# Mutational analysis of a minibinder against a Solitalea response regulator

The target comes from a Solitalea response regulator with CheY-like receiver, AAA-type ATPase and DNA-binding domains.

Target sequence: MDKLRQKILIVDDEQDICRLLEFVLVKNGYEVRYVHTLSDGLTTLTSDSPTIIFLDINLPDGSGLDALPAIKSSHPQSTIISISALDAKEKALANGASYFIGKPFTINEINSIVNSIVH

Starting binder: SNLSEADARELIERLAKNSTAFRAFFDESRENGDEEEMREGLRVLHESSPELKALSEEDFERLLEAVMRLVAQ

The predicted pose of the binder on its target:
């Protein structure tokens, strides 16, 4: 019986957030990859089609908010979850994010949103 | 290195205030209660978190012990 793992890409410049999310999501059975720049995120997306993309708004090389429409257009099957310490929920949703998570967040918030997408 | 109980509690308060990753993990640990998973997750943060990377193994183990004591309350 084939077992198809759901794929998650994390684009966030904070190493400990990436490692925490990886730790939680891998234990829940997901295939997880993370990168720390918008450019590396876009490069990964040329060769990968994740079910879920976590996208930080403030990245060292650009705005994840501004990149949302292009990512949504090129990967319409991917669900985009924007993450930010900024109060940017309305802007993120308007630009094509399906969900918004504020920093600080809880692991329960992460699991609840991811479960609602996959099920 | 001798991280006291009081020093460990002060560090936990600072981490919960200043580290999104530590705060998220600490709050989940209080709800979940799985000791083995909590220890593993905190060791991931020891490797990756700017606030924790500088701790010696001995000081980190004392911090870990203090976290486990607080979560058990």
């Amino acid at each position: 019986m084939d077992k198809l793992r759901q794929k998650i890409l994390i684009v966030d410049d904070e190493q400990d957030i990436c490692r925490l999310l990886e730790f939680v999501l891998v234990k829940n059975g997901y295939e997880v990859r993370y990168v720390h720049t918008l450019s590396d995120g876009l490069t990964t997306l040329t060769s990968d089609s994740p079910t879920i993309i976590f996208l930080d708004i403030n990245l060292p090389d650009g705005s994840g908010l501004d990149a949302l429409p292009a990512i949504k257009s090129s990967h319409p099957q991917s669900t985009i979850i924007s993450i930010s310490a900024l109060d940017a929920k309305e802007k993120a949703l308007a630009n094509g994010a399906s969900y918004f998570i504020g920093k600080p967040f809880t692991i329960n918030e992460i699991n609840s949103i991811v479960n609602s997408i996959v099920h | 290195s001798n991280l006291s109980e009081a020093d460990a509690r002060e560090l936990i308060e600072r981490l919960a205030k200043n580290s999104t990753a530590f705060r998220a993990f600490f709050d989940e640990s209080r709800e979940n209660g799985d000791e083995e998973e909590m220890r593993e997750g905190l060791r991931v943060l020891h490797e990756s978190s700017p606030e924790l990377k500088a701790l010696s193994e001995e000081d980190f183990e004392r911090l870990l012990e203090a976290v486990m004591r607080l979560v058990a309350q």

All structures and binding effects described here are computed rather than measured.

## 1. V44Q

When V44Q is modeled in the starting binder, our initial template, the complex is strongly destabilized. V44, on helix 3, packs against target R19, whereas the glutamine variant yields no reliable pose. A longer, polar side chain probably suits this spot poorly.

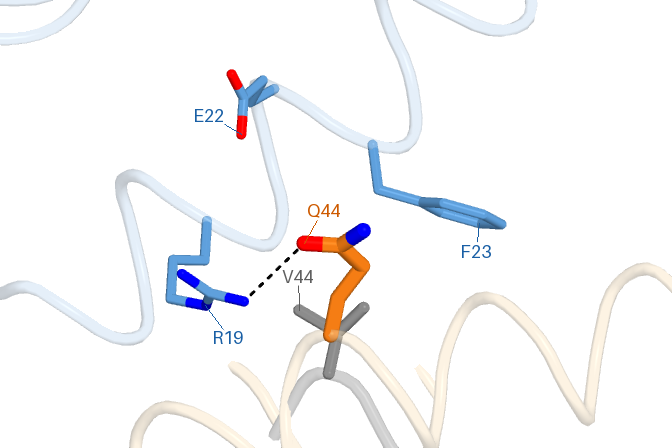
V44Q near target R19, E22 and F23, with the old side chain gray, the new one orange and target residues blue. Each close-up shows one of several predicted models, with close polar atoms joined by dashes; the description keeps to bonds found in a majority of the models.

## 2. E28Y

Following E28Y, the binder is predicted to bind more tightly. Both side chains reach from helix 2 to target I107, but a ring plausibly covers this hydrophobic residue better than a carboxylate does. Binder E31 also gains a hydrogen bond to target N108, while A21 loses contact with target L20. This variant becomes the template.

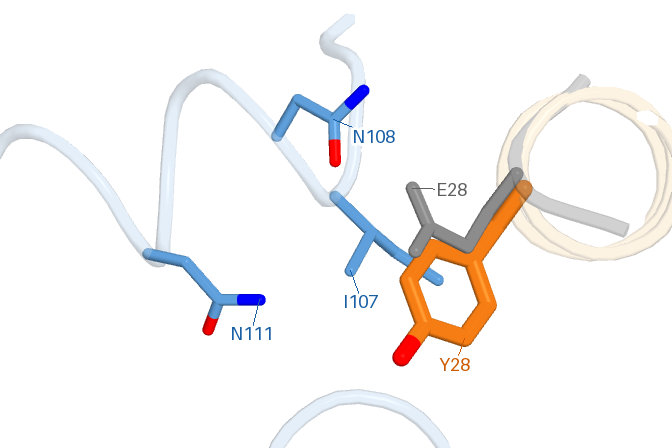
E28Y beside target I107, N108 and N111.

## 3. E31S and E47Q

When E31S and E47Q are introduced, predicted binding is essentially unchanged. Serine gives up the hydrogen bond to target N108, and Q47, on helix 3, only grazes target R19 where glutamate formed a salt bridge. Neither polar link appears essential. The template is kept.

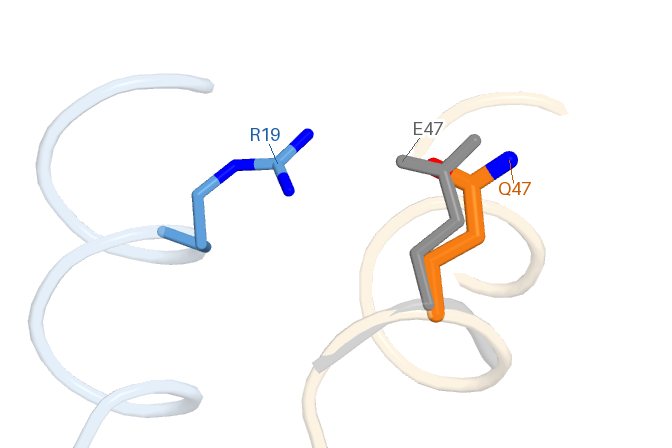
E47Q beside target R19.

## 4. E31A

Modeling E31A leaves the stability of the complex about the same. Alanine cannot hydrogen bond to target N108 and makes no lasting target contact. This suggests that the benefit of E28Y owes little to that bond. The template retains E31.

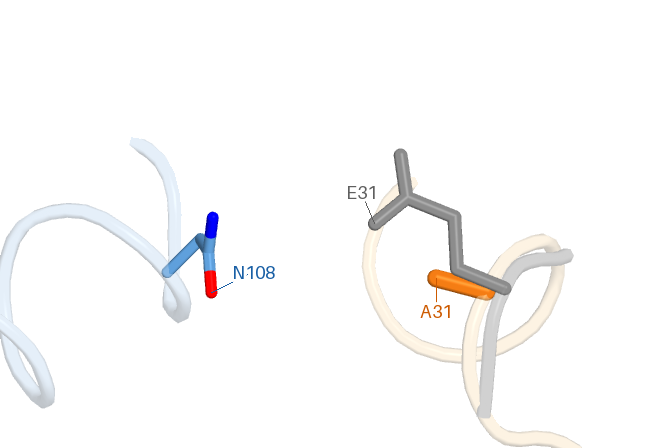
E31A beside target N108.

## 5. R43E and V44I

With R43E and V44I, the binder is expected to bind about as tightly as the template, which is kept. Position 43 has no stable target contact with either charge. Isoleucine packs on target R19 and F23, as valine does in the template, so a slightly larger branched hydrophobe seems acceptable.

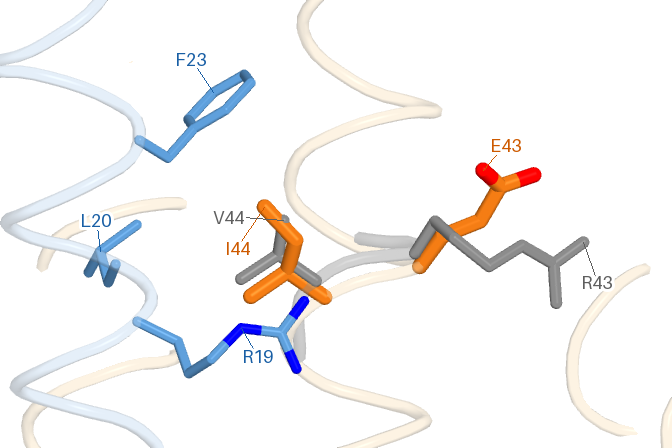
V44I and R43E with target R19, L20 and F23.

## 6. A21V and Y28N

Introducing A21V and Y28N greatly weakens predicted binding, and both are discarded. On helix 2, V21 adds target L20 to alanine's contacts with D16 and I17, and N28 still meets target I107. Binder S49, however, loses its hydrogen bond to D16. Crowding at 21 or poorer coverage of I107 could be responsible.

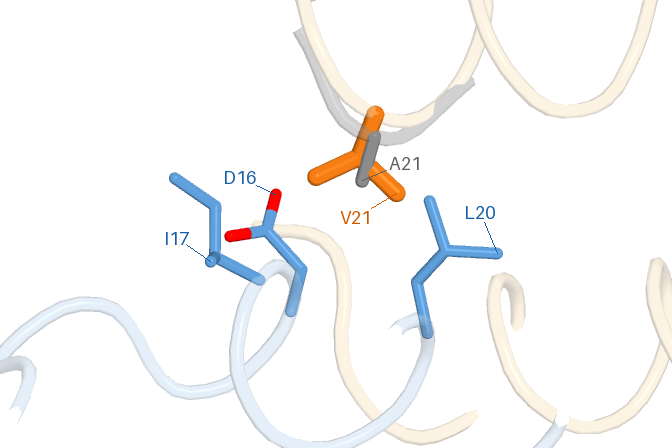
A21V with target D16, I17 and L20.

## 7. A24P and Y28F

The modeled complex with A24P and Y28F is strongly destabilized, so the template stands. P24 keeps alanine's contacts with target F105 and I107, and F28 packs on I107 and N108, but binder T20 loses F105 and V44 loses F23. Proline lacks a backbone amide hydrogen and may distort helix 2, although its effect is not isolated.

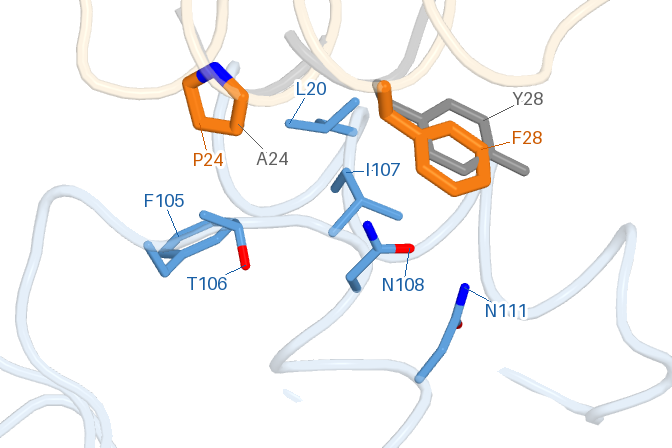
A24P and Y28F with target L20, F105, T106, I107, N108 and N111.

## 8. T20M and A21R

Following T20M and A21R, binding is predicted to be far weaker, and neither is retained. In the template, T20 rests on target I17, P104 and F105, and A21 on D16 and I17. The variant has no dependable pose, perhaps because one or both long side chains cannot fit this close approach of helix 2.

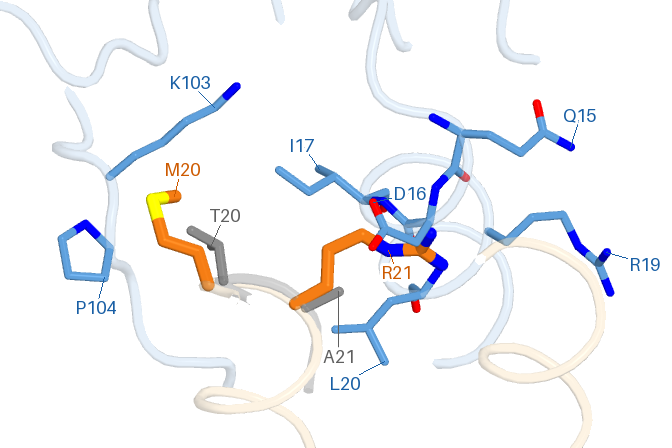
T20M and A21R, laid onto the template's pose, with target Q15, D16, I17, R19, L20, K103 and P104.

## 9. R23K and Y28R

When R23K and Y28R are introduced, predicted binding is weakened, and the template is kept. Lysine loses the packing of R23 on target P104, and binder V44 no longer meets target F23. R28 still reaches target I107, though it brings a charge to a hydrophobic partner. Either mutation could account for the decline.

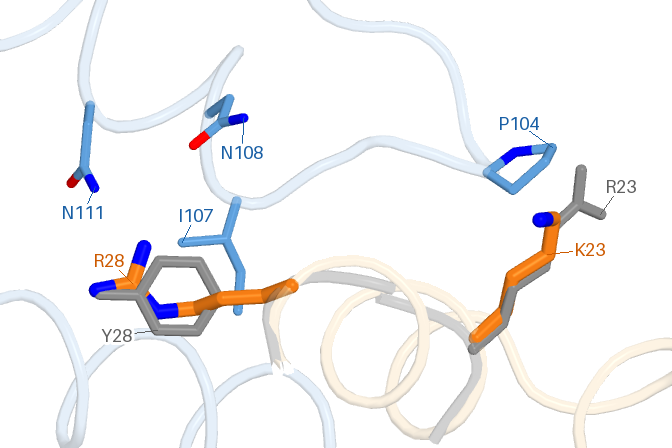
Y28R and R23K with target P104, I107, N108 and N111.

## 10. P50K

With P50K, the modeled complex is essentially unaffected. This proline, in the loop after helix 3, only brushes target D16. Lysine could in principle pair with the aspartate but forms no lasting contact, and it is not adopted.

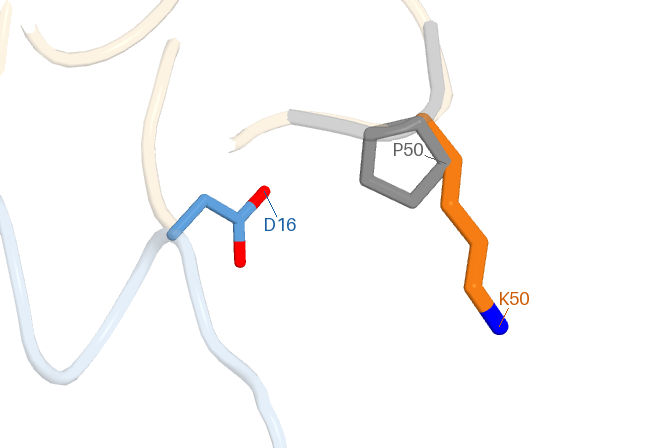
P50K near target D16.

## 11. V44Y

Following V44Y, the binder is expected to bind much less tightly, so valine stays. Tyrosine still packs on target R19 and F23, and binder A21 and F25 even gain contacts, so the contacts do not explain the loss. Alongside V44Q and V44I, the result suggests that this site needs a compact, branched hydrophobe.

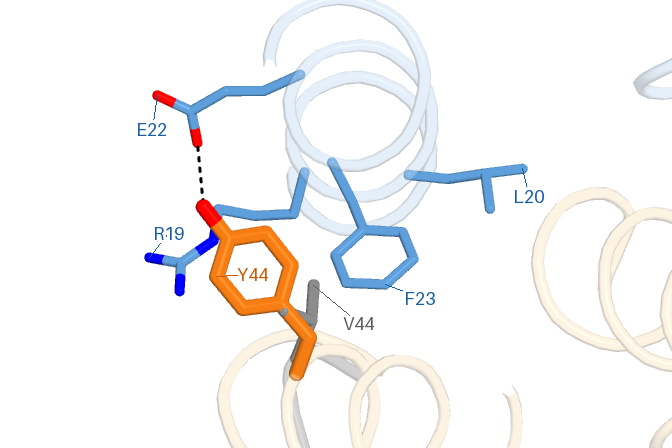
V44Y with target R19, L20, E22 and F23.

## 12. T20I and Y28V

Introducing T20I and Y28V leaves predicted binding about the same, and the template stands. Isoleucine, branched like threonine, keeps target I17, P104 and F105 and adds K103. Valine maintains a nonpolar contact with target I107. Both may be tolerated, or a gain at one may offset a loss at the other.

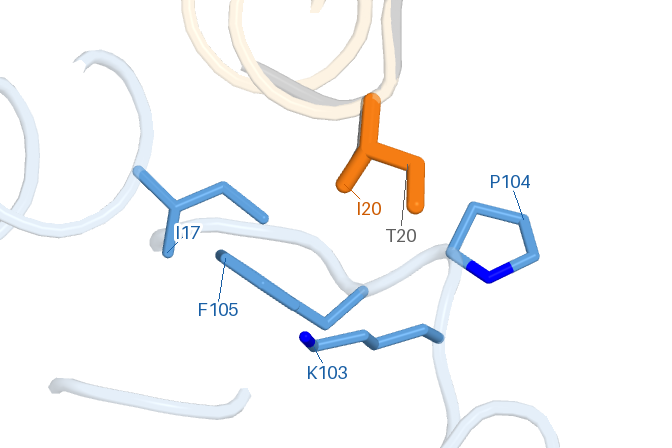
T20I with target I17, K103, P104 and F105.

## 13. M38I and L63F

When M38I and L63F are modeled, the complex is stabilized. Neither position, on helices 3 and 4 respectively, has a persistent target contact before or after. Binder F25, however, gains packing on target F23, and E51 no longer lies close to the like-charged target D16. The effect is presumably indirect, through the binder's internal packing, and cannot be assigned to either mutation. Both enter the template.

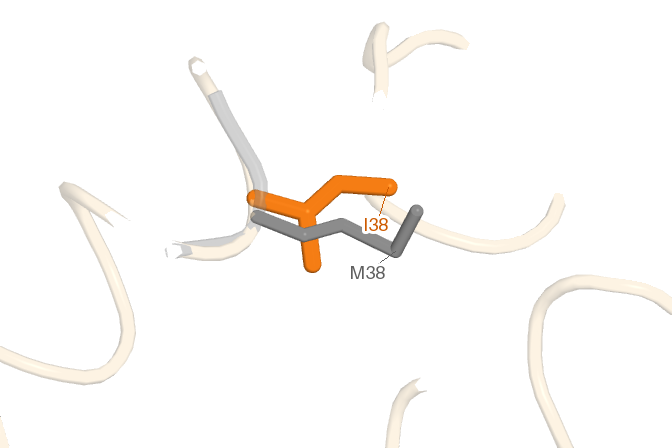
M38I, with no target residue close enough to be drawn.

## 14. L45I and S48A

With L45I and S48A, the binder is predicted to bind far less tightly, and both are dropped. On helix 3, I45 still grazes target L20 but no longer D16, while A48 keeps serine's packing on Q15, D16 and R19. Binder S49 loses both its hydrogen bond and its packing with D16, which bonds to binder S19 instead. This rearrangement may underlie the loss.

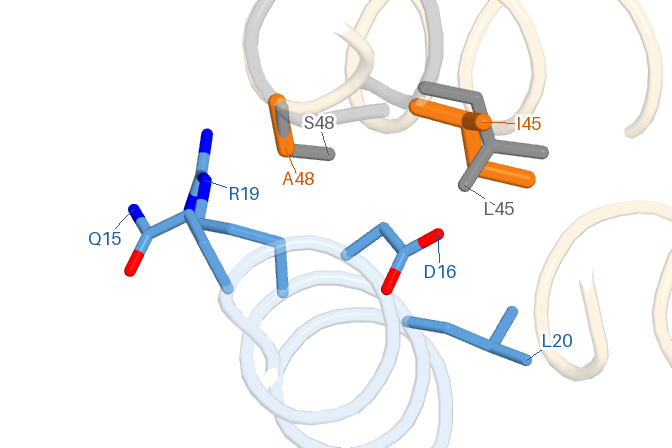
S48A and L45I with target Q15, D16, R19 and L20.

## 15. E40R

When E40R is introduced, predicted binding is essentially unchanged, and the template is kept. Arginine preserves this helix 3 position's packing on target F23 but loses the salt bridge to K27. Binder E37 forms one instead, which may compensate.

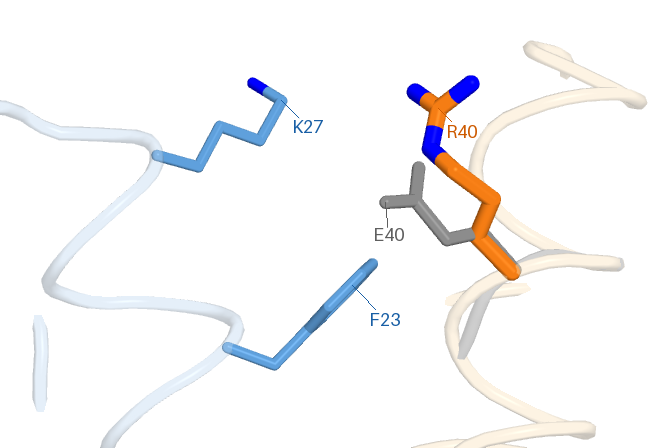
E40R with target F23 and K27.

## 16. Y28H and E40R

Modeling Y28H with E40R leaves the complex about as stable, and neither is adopted. Histidine packs on target I107 as tyrosine does, and the salt bridge to target K27 again passes to binder E37. Since E40R alone is neutral, the smaller ring appears adequate at 28.

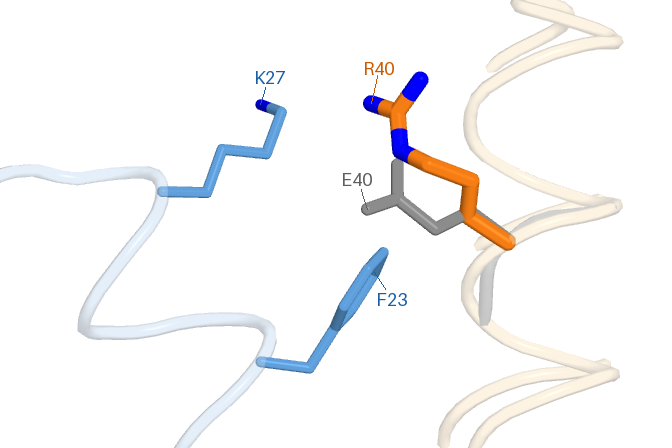
E40R, in the variant with Y28H, beside target F23 and K27.

## 17. E40W and G41I

Following E40W and G41I, binding is expected to be much weaker, so the template stands. W40 packs on target F23, and E37 again takes over K27. I41 presses on F23, which glycine scarcely reaches, while binder F25 loses both target L20 and F23. Added bulk probably displaces F25, though the two mutations are not separated.

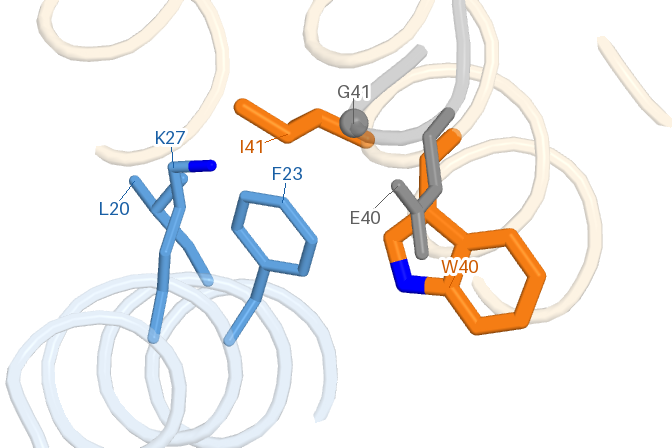
E40W and G41I with target L20, F23 and K27.

## What the target asks of a binder

The best design carries E28Y, M38I and L63F. It has a confidently modeled interface and is predicted to bind far better than the starting binder.

Final sequence: SNLSEADARELIERLAKNSTAFRAFFDYSRENGDEEEIREGLRVLHESSPELKALSEEDFERFLEAVMRLVAQ

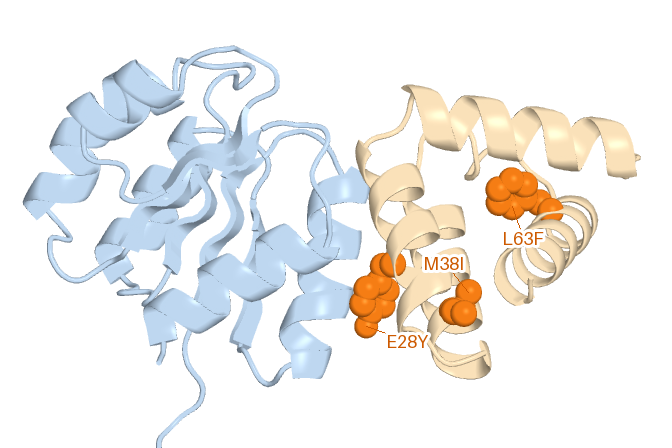
The final complex, with the target pale blue, the binder pale orange and side chains that differ from the start as orange spheres.

The predictions favor two helices fitted closely to a largely hydrophobic surface. On helix 2, T20, A21, R23 and A24 cover target D16, I17, P104 and F105, and F25 rests on L20 and F23. Small residues seem safest at 21 and 24, and a branched one at 20. Target I107 is best served by an uncharged partner at 28: tyrosine improves on glutamate, and histidine, and possibly valine, can substitute.

On helix 3, the predictions favor valine or isoleucine at 44 beside target R19, and keeping G41, L45 and S48, with the adjoining S49 hydrogen bonded to target D16. The polar links from binder E31, E40 and E47 appear dispensable, although E37 covers target K27 whenever E40 is replaced. Residues outside the interface, such as I38 and F63 together, can also help.

The predictions disfavor glutamine or tyrosine at 44. On the weaker evidence of paired mutations, they also argue against proline within helix 2, extra bulk at 21 or 41, and replacing R23 while placing a charge at 28.